# Designing a nanobody against ferrous iron transport protein A

The target was ferrous iron transport protein A from Actinomycetota.

Target sequence: MGPRHGQGKHSAGRRNSEVVRLGDLKPGTTGTIQRLSCNRRLRRRLMNMGVVAGTPFEIERVAPLGDPVELKLKDFHLTLRNEEAGDIWVEVDDE

Starting nanobody, numbered sequentially rather than by an antibody scheme: DVQLVESGGGLVNPGGSLRLSCAASGRSISTDDMGWFRQAPGKEREFVVAILPEDITLDAVSLEGRFTISRDNAKNTVYLQINSLRPEDTAVYYCASFKLRPGMRFSDSSFVDYWGQGTLVTVSS

Predicted complex (target, then binder):
Amino acid sequence: MGPRHGQGKHSAGRRNSEVVRLGDLKPGTTGTIQRLSCNRRLRRRLMNMGVVAGTPFEIERVAPLGDPVELKLKDFHLTLRNEEAGDIWVEVDDE
Amino acid sequence: DVQLVESGGGLVNPGGSLRLSCAASGRSISTDDMGWFRQAPGKEREFVVAILPEDITLDAVSLEGRFTISRDNAKNTVYLQINSLRPEDTAVYYCASFKLRPGMRFSDSSFVDYWGQGTLVTVSS
Repeated sequence: MGPRHGQGKHSAGRRNSEVVRLGDLKPGTTGTIQRLSCNRRLRRRLMNMGVVAGTPFEIERVAPLGDPVELKLKDFHLTLRNEEAGDIWVEVDDE
Repeated sequence: DVQLVESGGGLVNPGGSLRLSCAASGRSISTDDMGWFRQAPGKEREFVVAILPEDITLDAVSLEGRFTISRDNAKNTVYLQINSLRPEDTAVYYCASFKLRPGMRFSDSSFVDYWGQGTLVTVSS
């Protein structure tokens, strides 16, 4: 007895792509590169290393002062300064 | 002409540490991409670590962060710090100079412009 209709529309999986800065993420966060907004020289170098839209990543480690940031890609870890990480926009995985 | 000369190899015990040096001549390393590769007996040469002029570094995931690259531009020298040495780290270690290019893959070392002669690291019990 008793109705149990307390259900609302709370699906987190229905949000549009939430794009955040890589440099704001905490260790263990996974996601996908969305866009590089850094200067042209750095953008080209990152793209040459395979950091492009669609590249999956995991934040492996953030140093105690927030700099540097280490992210894990398929074949290598990439360690960046926070200022560089702040210019990389990502979509965080729904987990 | 660019020449790279590695040093610091030798026999070390498991769990130990070792620092390799690569002295460059013929051009400044401050504008180059520099790295270390290694070749174990019977295996292909494999990527270990790299450092870019922006102080961006890369290291191979399979090596679990035990290898650290650094650079001293005033001495025109790069270093490889190897920690927690294991017998499978036994290899000839090569210094490399290169420029990142589109489509480049670290599993294919043909992109390297200059190699050193190599220095042998042997890890034993």

All structures and binding effects described here were predicted by computation, and none was measured.

## CDR2 and the neighboring CDR3 loop

The first trial changed the binder's proline 53 to arginine and leucine 58 to glutamine. In CDR2, Pro53 had rested against the target's Arg45, and Leu58 against its Met49, Phe76 and Leu78. The variant's predicted binding was weaker than that of the starting design, which remained the incumbent, or best design so far. No reliable bound structure emerged. A positive charge near Arg45 and a polar amide in a hydrophobic patch could each have been responsible.

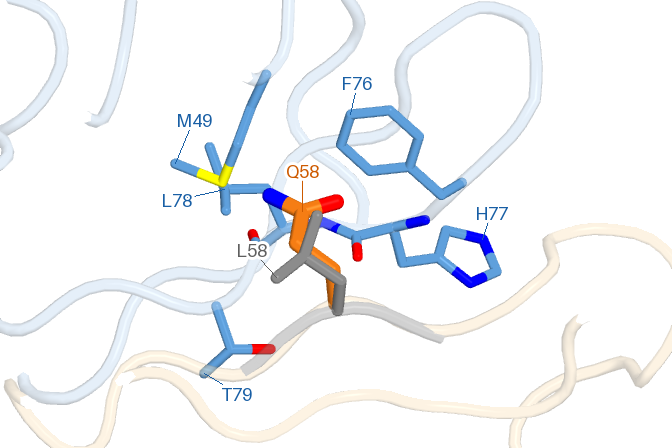
Leucine 58 to glutamine near the target's Met49, Phe76 and Leu78, overlaid on the earlier pose, with the old side chain gray, the new one orange and target residues blue. The close-ups each come from a single predicted structure, whose polar contacts are dashed; the text goes by what most predictions agree on, which may be fewer bonds.

Trial 2 changed methionine 104 to isoleucine at a CDR3 position that had no consistent contact with the target. Introduced into this binder, the mutation was predicted to be neutral for binding. Isoleucine made no lasting contact either, which probably explained the indifference. The incumbent kept its methionine.

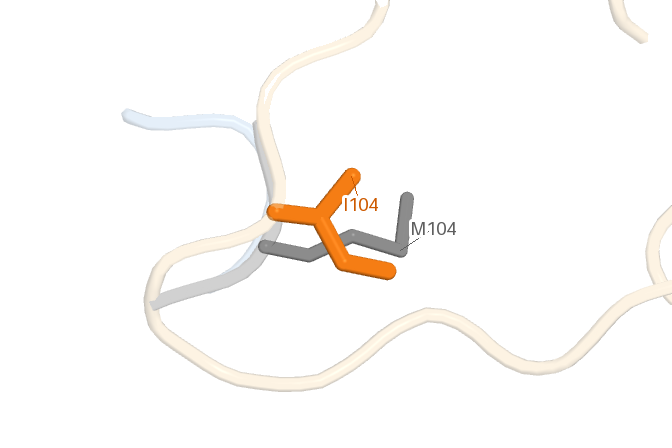
Methionine 104 to isoleucine, with no target residue close enough to be drawn.

Trial 3 changed leucine 52 to tyrosine in CDR2, where the leucine had packed against the target's Met49. Under this mutation, predicted affinity went down, and the incumbent stayed. The variant could not be placed on the target with confidence, so no contacts were available to explain the loss.

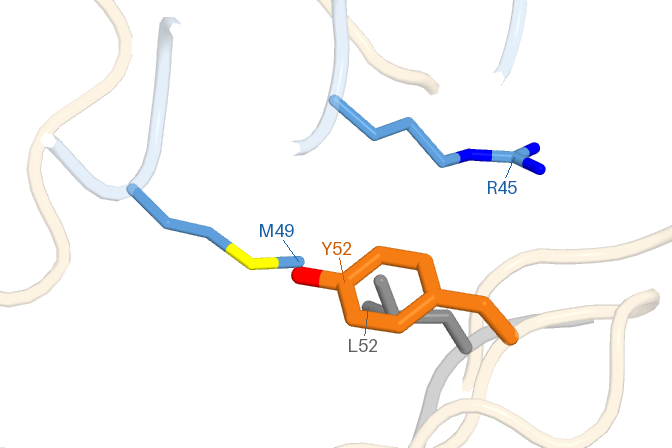
Leucine 52 to tyrosine beside the target's Arg45 and Met49.

Trial 4 changed threonine 57 to isoleucine. This CDR2 residue had formed a backbone-to-backbone hydrogen bond with Thr79 in a target strand. Computationally, the variant bound less favorably than the incumbent and was set aside. Its binding mode was uncertain and the cause unclear, since isoleucine offers the same backbone groups as threonine.

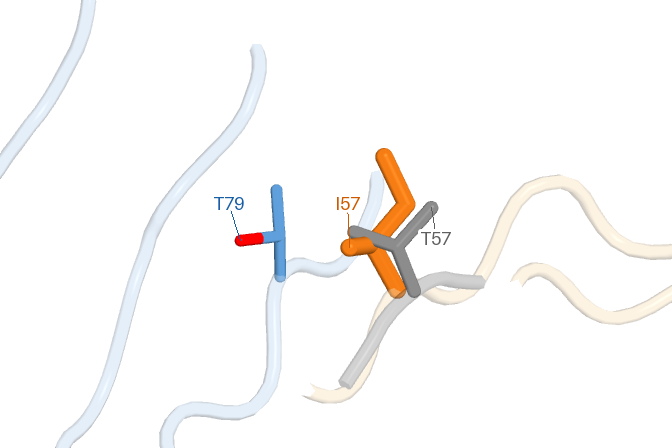
Threonine 57 to isoleucine beside the target's Thr79.

Trial 5 combined leucine 52 to tyrosine with arginine 105 to serine. Leu52 had touched the target's Met49, while Arg105 in CDR3 had no regular partner. For this variant, binding was expected to be stronger than the incumbent's, and both mutations were carried forward.

Tyr52 still lay against Met49, and Ser105 made no stable contact. Elsewhere in the binder, Phe47 and Phe106 met the target's Phe76, Ile56 shifted from Leu78 to Met49, and Leu100 left Met49. Only Ser105 distinguished this variant from that of trial 3, so it mattered at least alongside Tyr52. Removing a positive charge may have eased the approach to an arginine-rich surface, or let CDR3 settle differently.

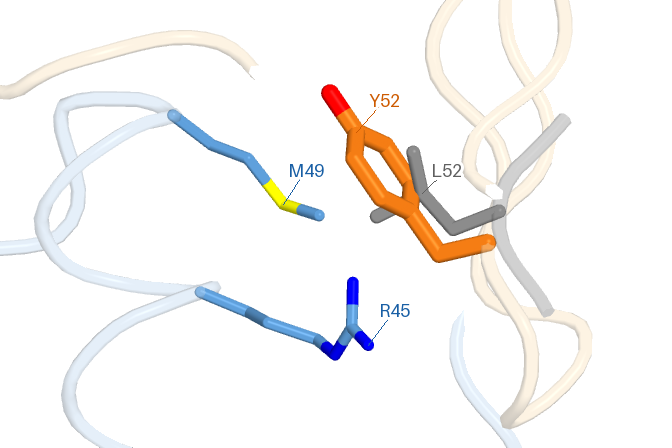
Leucine 52 to tyrosine, shown with the target's Arg45 and Met49.

## The helical face and the strand edge

Trial 6 changed leucine 100 to aspartate and phenylalanine 106 to tyrosine, both in CDR3. Leu100 had made a backbone hydrogen bond to the target's Asn48, and Phe106 had leaned on its Phe76. The variant's modelled association with the target was stronger than the incumbent's, and it took over with both mutations.

Asp100 lay against Arg45 and hydrogen-bonded to Asn48, while Tyr106 preserved the contact with Phe76. The binder's Arg101 gained a backbone hydrogen bond to Asn48 and its Pro102 reached Arg44, although CDR2 lost some packing. An acid plausibly suited this positively charged helix, but the two mutations' contributions could not be separated.

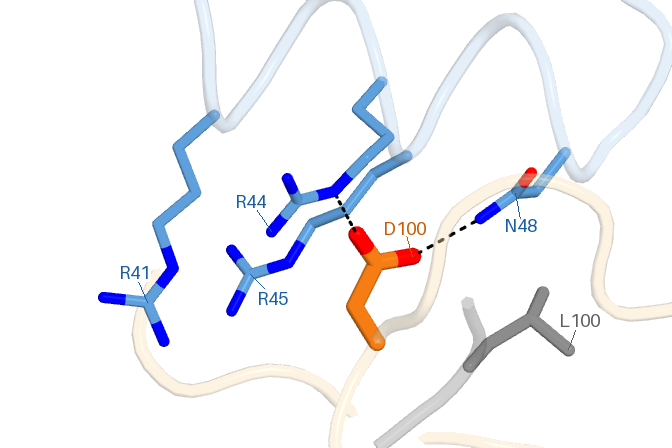
Leucine 100 to aspartate near the target's Arg41, Arg44, Arg45 and Asn48, with the old binder overlaid on the new pose.

Trial 7 returned to threonine 57 to isoleucine, at the position whose backbone paired with the target's Thr79. Introduced into the current binder, the mutation was a predicted improvement, and it was retained. The backbone hydrogen bond persisted, and the neighboring Ile56 regained contact with the target's Met49. Isoleucine favors extended strands and may have steadied this segment. Given trial 4, however, any such benefit apparently depended on the mutations acquired in between.

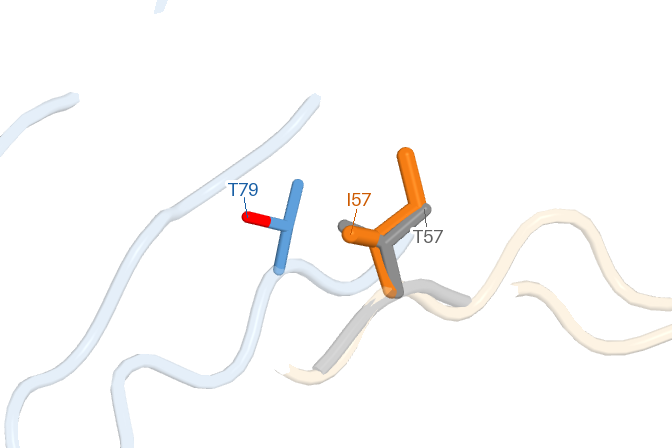
Threonine 57 to isoleucine, shown with the target's Thr79.

Trial 8 changed proline 53 to tryptophan and aspartate 59 to arginine. Pro53 had only grazed the target's Arg45, whereas Asp59 had packed against His77 and hydrogen-bonded to it, both backbone to backbone and through a side chain. Under these mutations, computed affinity fell sharply, and neither was kept.

Trp53 touched the target's Arg41. Arg59 formed a salt bridge with Glu70 and kept the backbone pairing with His77, but lost the side-chain hydrogen bond. That loss, or the removal of proline's constraint on the loop, may have outweighed the new contacts.

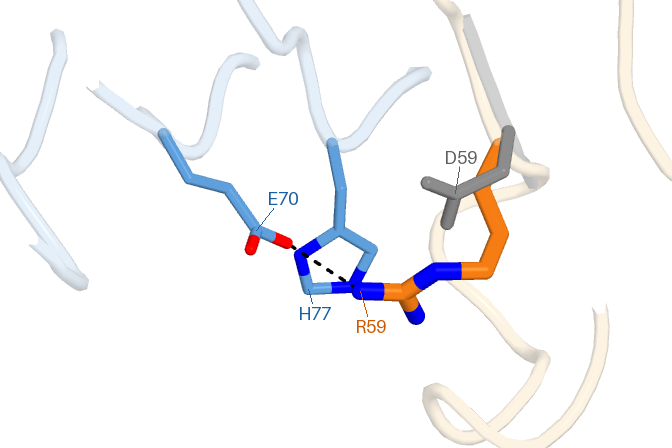
Aspartate 59 to arginine beside the target's Glu70 and His77.

Trial 9 changed aspartate 100 to lysine and tyrosine 106 to serine. In the incumbent, Asp100 formed a salt bridge with the target's Arg44 and touched Arg45, while Tyr106 rested on Phe76. Computationally, the variant bound far less favorably and was discarded. Neither new residue engaged the target, and the binder's Arg101 and Pro102 lost their hold on Asn48 and Arg44. Charge repulsion and the missing aromatic ring could both have loosened CDR3.

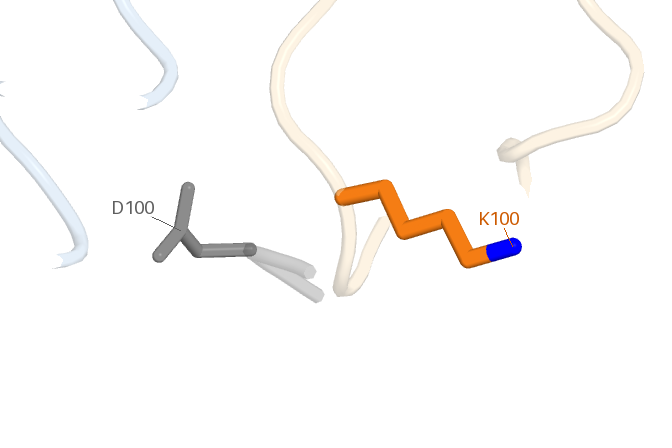
Aspartate 100 to lysine, with the old binder overlaid on the new pose and no target residue near enough to show.

Trial 10 changed glutamate 54 to glycine, at a CDR2 position that had formed a salt bridge with the target's Arg45. Binding was expected to be weaker than the incumbent's, so glutamate stayed. Gly54 merely brushed the target's Arg81 and Glu84. The binder's Pro53 moved against Arg45, but its Asp55 lost a salt bridge with Arg81. Glycine probably cost both charge complementarity and loop rigidity.

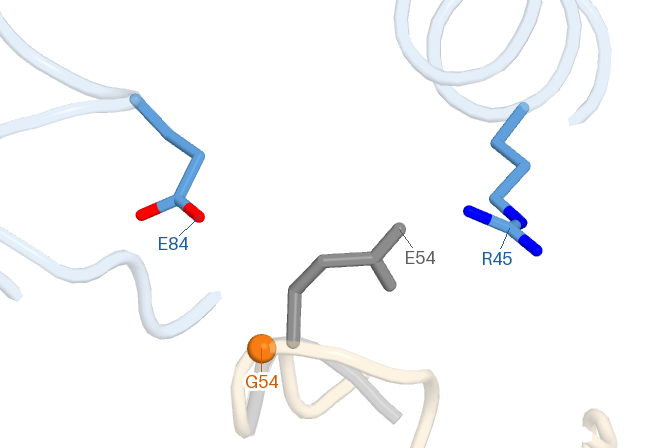
Glutamate 54 to glycine near the target's Arg45 and Glu84.

## Around the target's Phe76, Asn48 and Arg45

Trial 11 changed glycine 103 to phenylalanine and tyrosine 106 to asparagine. The backbone of Gly103 had hydrogen-bonded to the target's Asn48, and Tyr106 had covered Phe76. The variant's predicted grip was weaker than the incumbent's, and the pair was rejected.

Both new residues touched Phe76, and Phe103 bonded to the backbone of Asn48. However, the binder lost the links from Arg101 to Asn48 and from Asp55 to Arg81. A ring at position 103 may have been an imperfect substitute for one at 106, or may have distorted the loop.

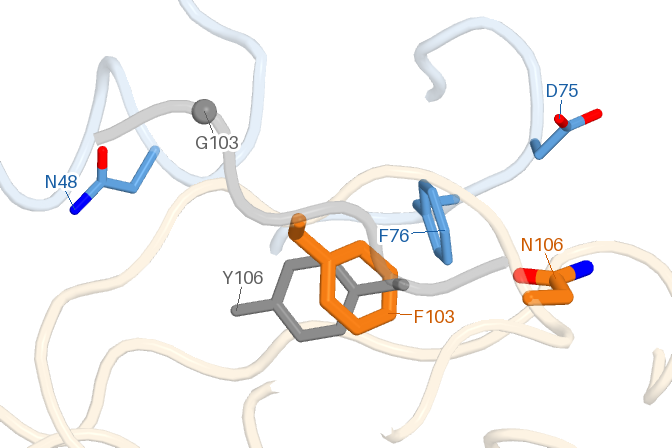
Glycine 103 to phenylalanine and tyrosine 106 to asparagine near the target's Asn48, Asp75 and Phe76, with the old binder overlaid on the new pose.

Trial 12 changed aspartate 55 to serine and leucine 58 to glycine. Asp55 had paired with the target's Arg81, and Leu58 had sat among Met49, Phe76 and Leu78. Together, the mutations were a large predicted setback, and the incumbent stood. No dependable pose was found. As in trial 1, losing the leucine probably left the hydrophobic patch poorly filled, although both trials included a second mutation that could share the blame.

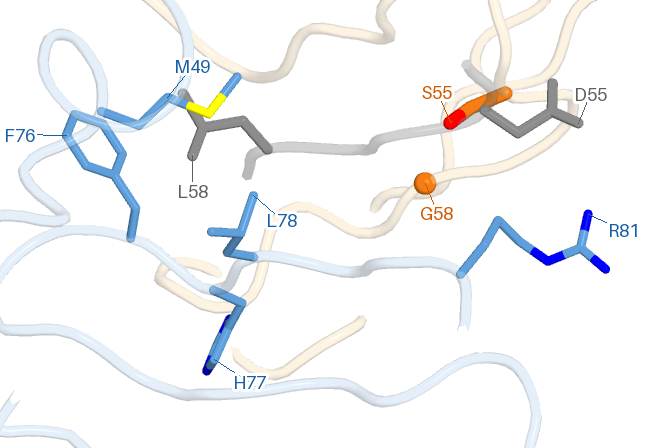
Aspartate 55 to serine and leucine 58 to glycine near the target's Met49, Phe76, Leu78 and Arg81, overlaid on the earlier pose.

Trial 13 changed aspartate 33 to asparagine in CDR1, where the aspartate had formed a salt bridge with the target's Arg45. Under this mutation, predicted affinity went up, and the variant became the incumbent. Asn33 scarcely reached Arg45, and the binder's Asp55 lost its packing against Arg81, so the contacts did not explain the gain. Possibly, with Glu54 and Asp100 already near that arginine, a further acid had crowded like charges together.

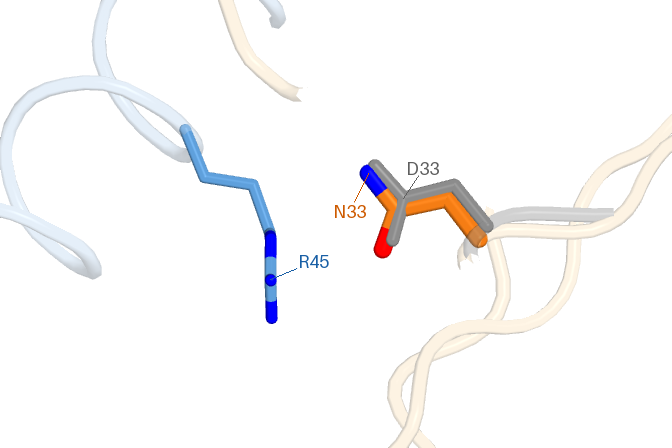
Aspartate 33 to asparagine beside the target's Arg45.

Trial 14 changed arginine 101 to tryptophan and methionine 104 to threonine. The backbone of Arg101 had hydrogen-bonded to the target's Asn48, and Met104 by now packed against the same residue. Computationally, the variant bound much less favorably than the incumbent and was dropped.

Trp101 reached the target's Phe76, Thr104 had no lasting contact, and Gly103 took up a backbone bond with Asn48. The binder's Asp100 and Pro102 no longer packed against Arg45 and Arg44, suggesting that one or both mutations had drawn CDR3 away from the helix.

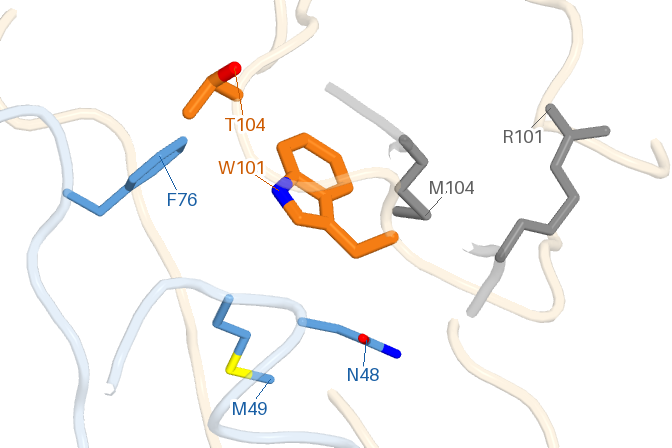
Arginine 101 to tryptophan and methionine 104 to threonine near the target's Asn48, Met49 and Phe76, with the old binder overlaid on the new pose.

Trial 15 changed tyrosine 106 to asparagine on its own. The tyrosine had lain against the target's Asn48 and Phe76. Binding was expected to be far weaker than the incumbent's, and tyrosine was retained. Asn106 made only glancing contact with Phe76, and the binder's Pro102 lost Arg44, although Pro53 gained Arg45. This single mutation suggested that the position needed a large aromatic surface, in agreement with trials 9 and 11.

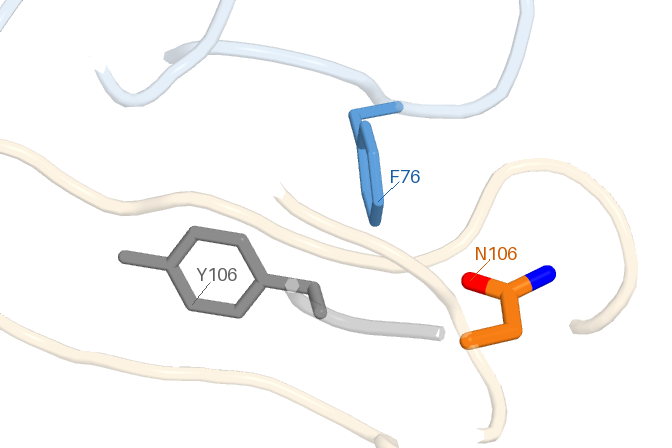
Tyrosine 106 to asparagine beside the target's Phe76, with the old binder overlaid on the new pose.

Trial 16 changed isoleucine 56 to tryptophan in CDR2, where the isoleucine had nestled against the target's Leu80 and Glu84. The variant's modelled binding was much weaker than the incumbent's, and the mutation was not adopted. Trp56 kept those partners, added Leu42 and Arg45, and hydrogen-bonded to Glu84, but the binder's Tyr52 lost contact with Met49. The bulky ring probably gained its contacts by disturbing the fit around it.

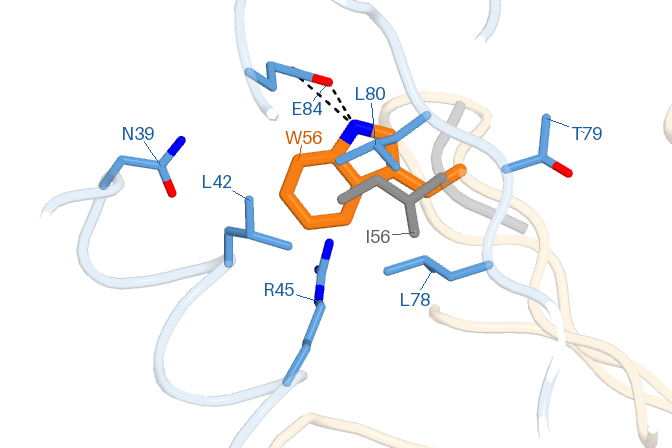
Isoleucine 56 to tryptophan among the target's Leu42, Arg45, Leu80 and Glu84.

## What the target wanted from a binder

The best design came from trial 13 and carried Asn33, Tyr52, Ile57, Asp100, Ser105 and Tyr106. It had a confidently modelled interface and was predicted to bind far better than the starting nanobody.

Final sequence: DVQLVESGGGLVNPGGSLRLSCAASGRSISTDNMGWFRQAPGKEREFVVAIYPEDIILDAVSLEGRFTISRDNAKNTVYLQINSLRPEDTAVYYCASFKDRPGMSYSDSSFVDYWGQGTLVTVSS

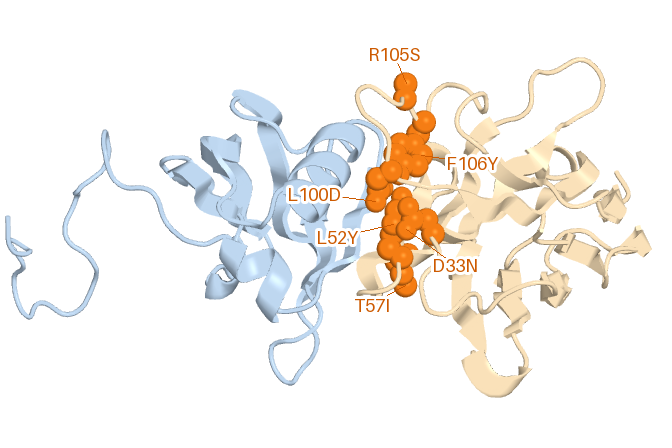
The final complex, with the target pale blue, the binder pale orange and side chains that differ from the start shown as orange spheres.

The predictions favored a binder whose backbone paired with the target's Thr79, His77 and Asp75, here through Ile57, Asp59 and Val61. They also favored hydrophobic cover beside that edge: Leu58 against Met49, Phe76 and Leu78, Tyr52 against Met49, a compact Ile56 against Leu80, and the aromatic rings of Phe47 and Tyr106 against Phe76.

On the target's helix, the preferred arrangement placed the acids Glu54 and Asp100 against Arg41 and Arg45, with neutral Asn33 nearby and the binder's Arg101, Pro102 and Met104 lying along Arg44 and Asn48.

The predictions argued against glycine at binder position 54, tryptophan at 56 and small polar residues at 106. Less certainly, because the mutations came in pairs, they disfavored replacing Pro53 or Leu58, and placing positive charge at 59 or 100. Extra contacts or salt bridges did not guarantee better predicted binding, and Tyr52 and Ile57 were favored only in the company of other mutations.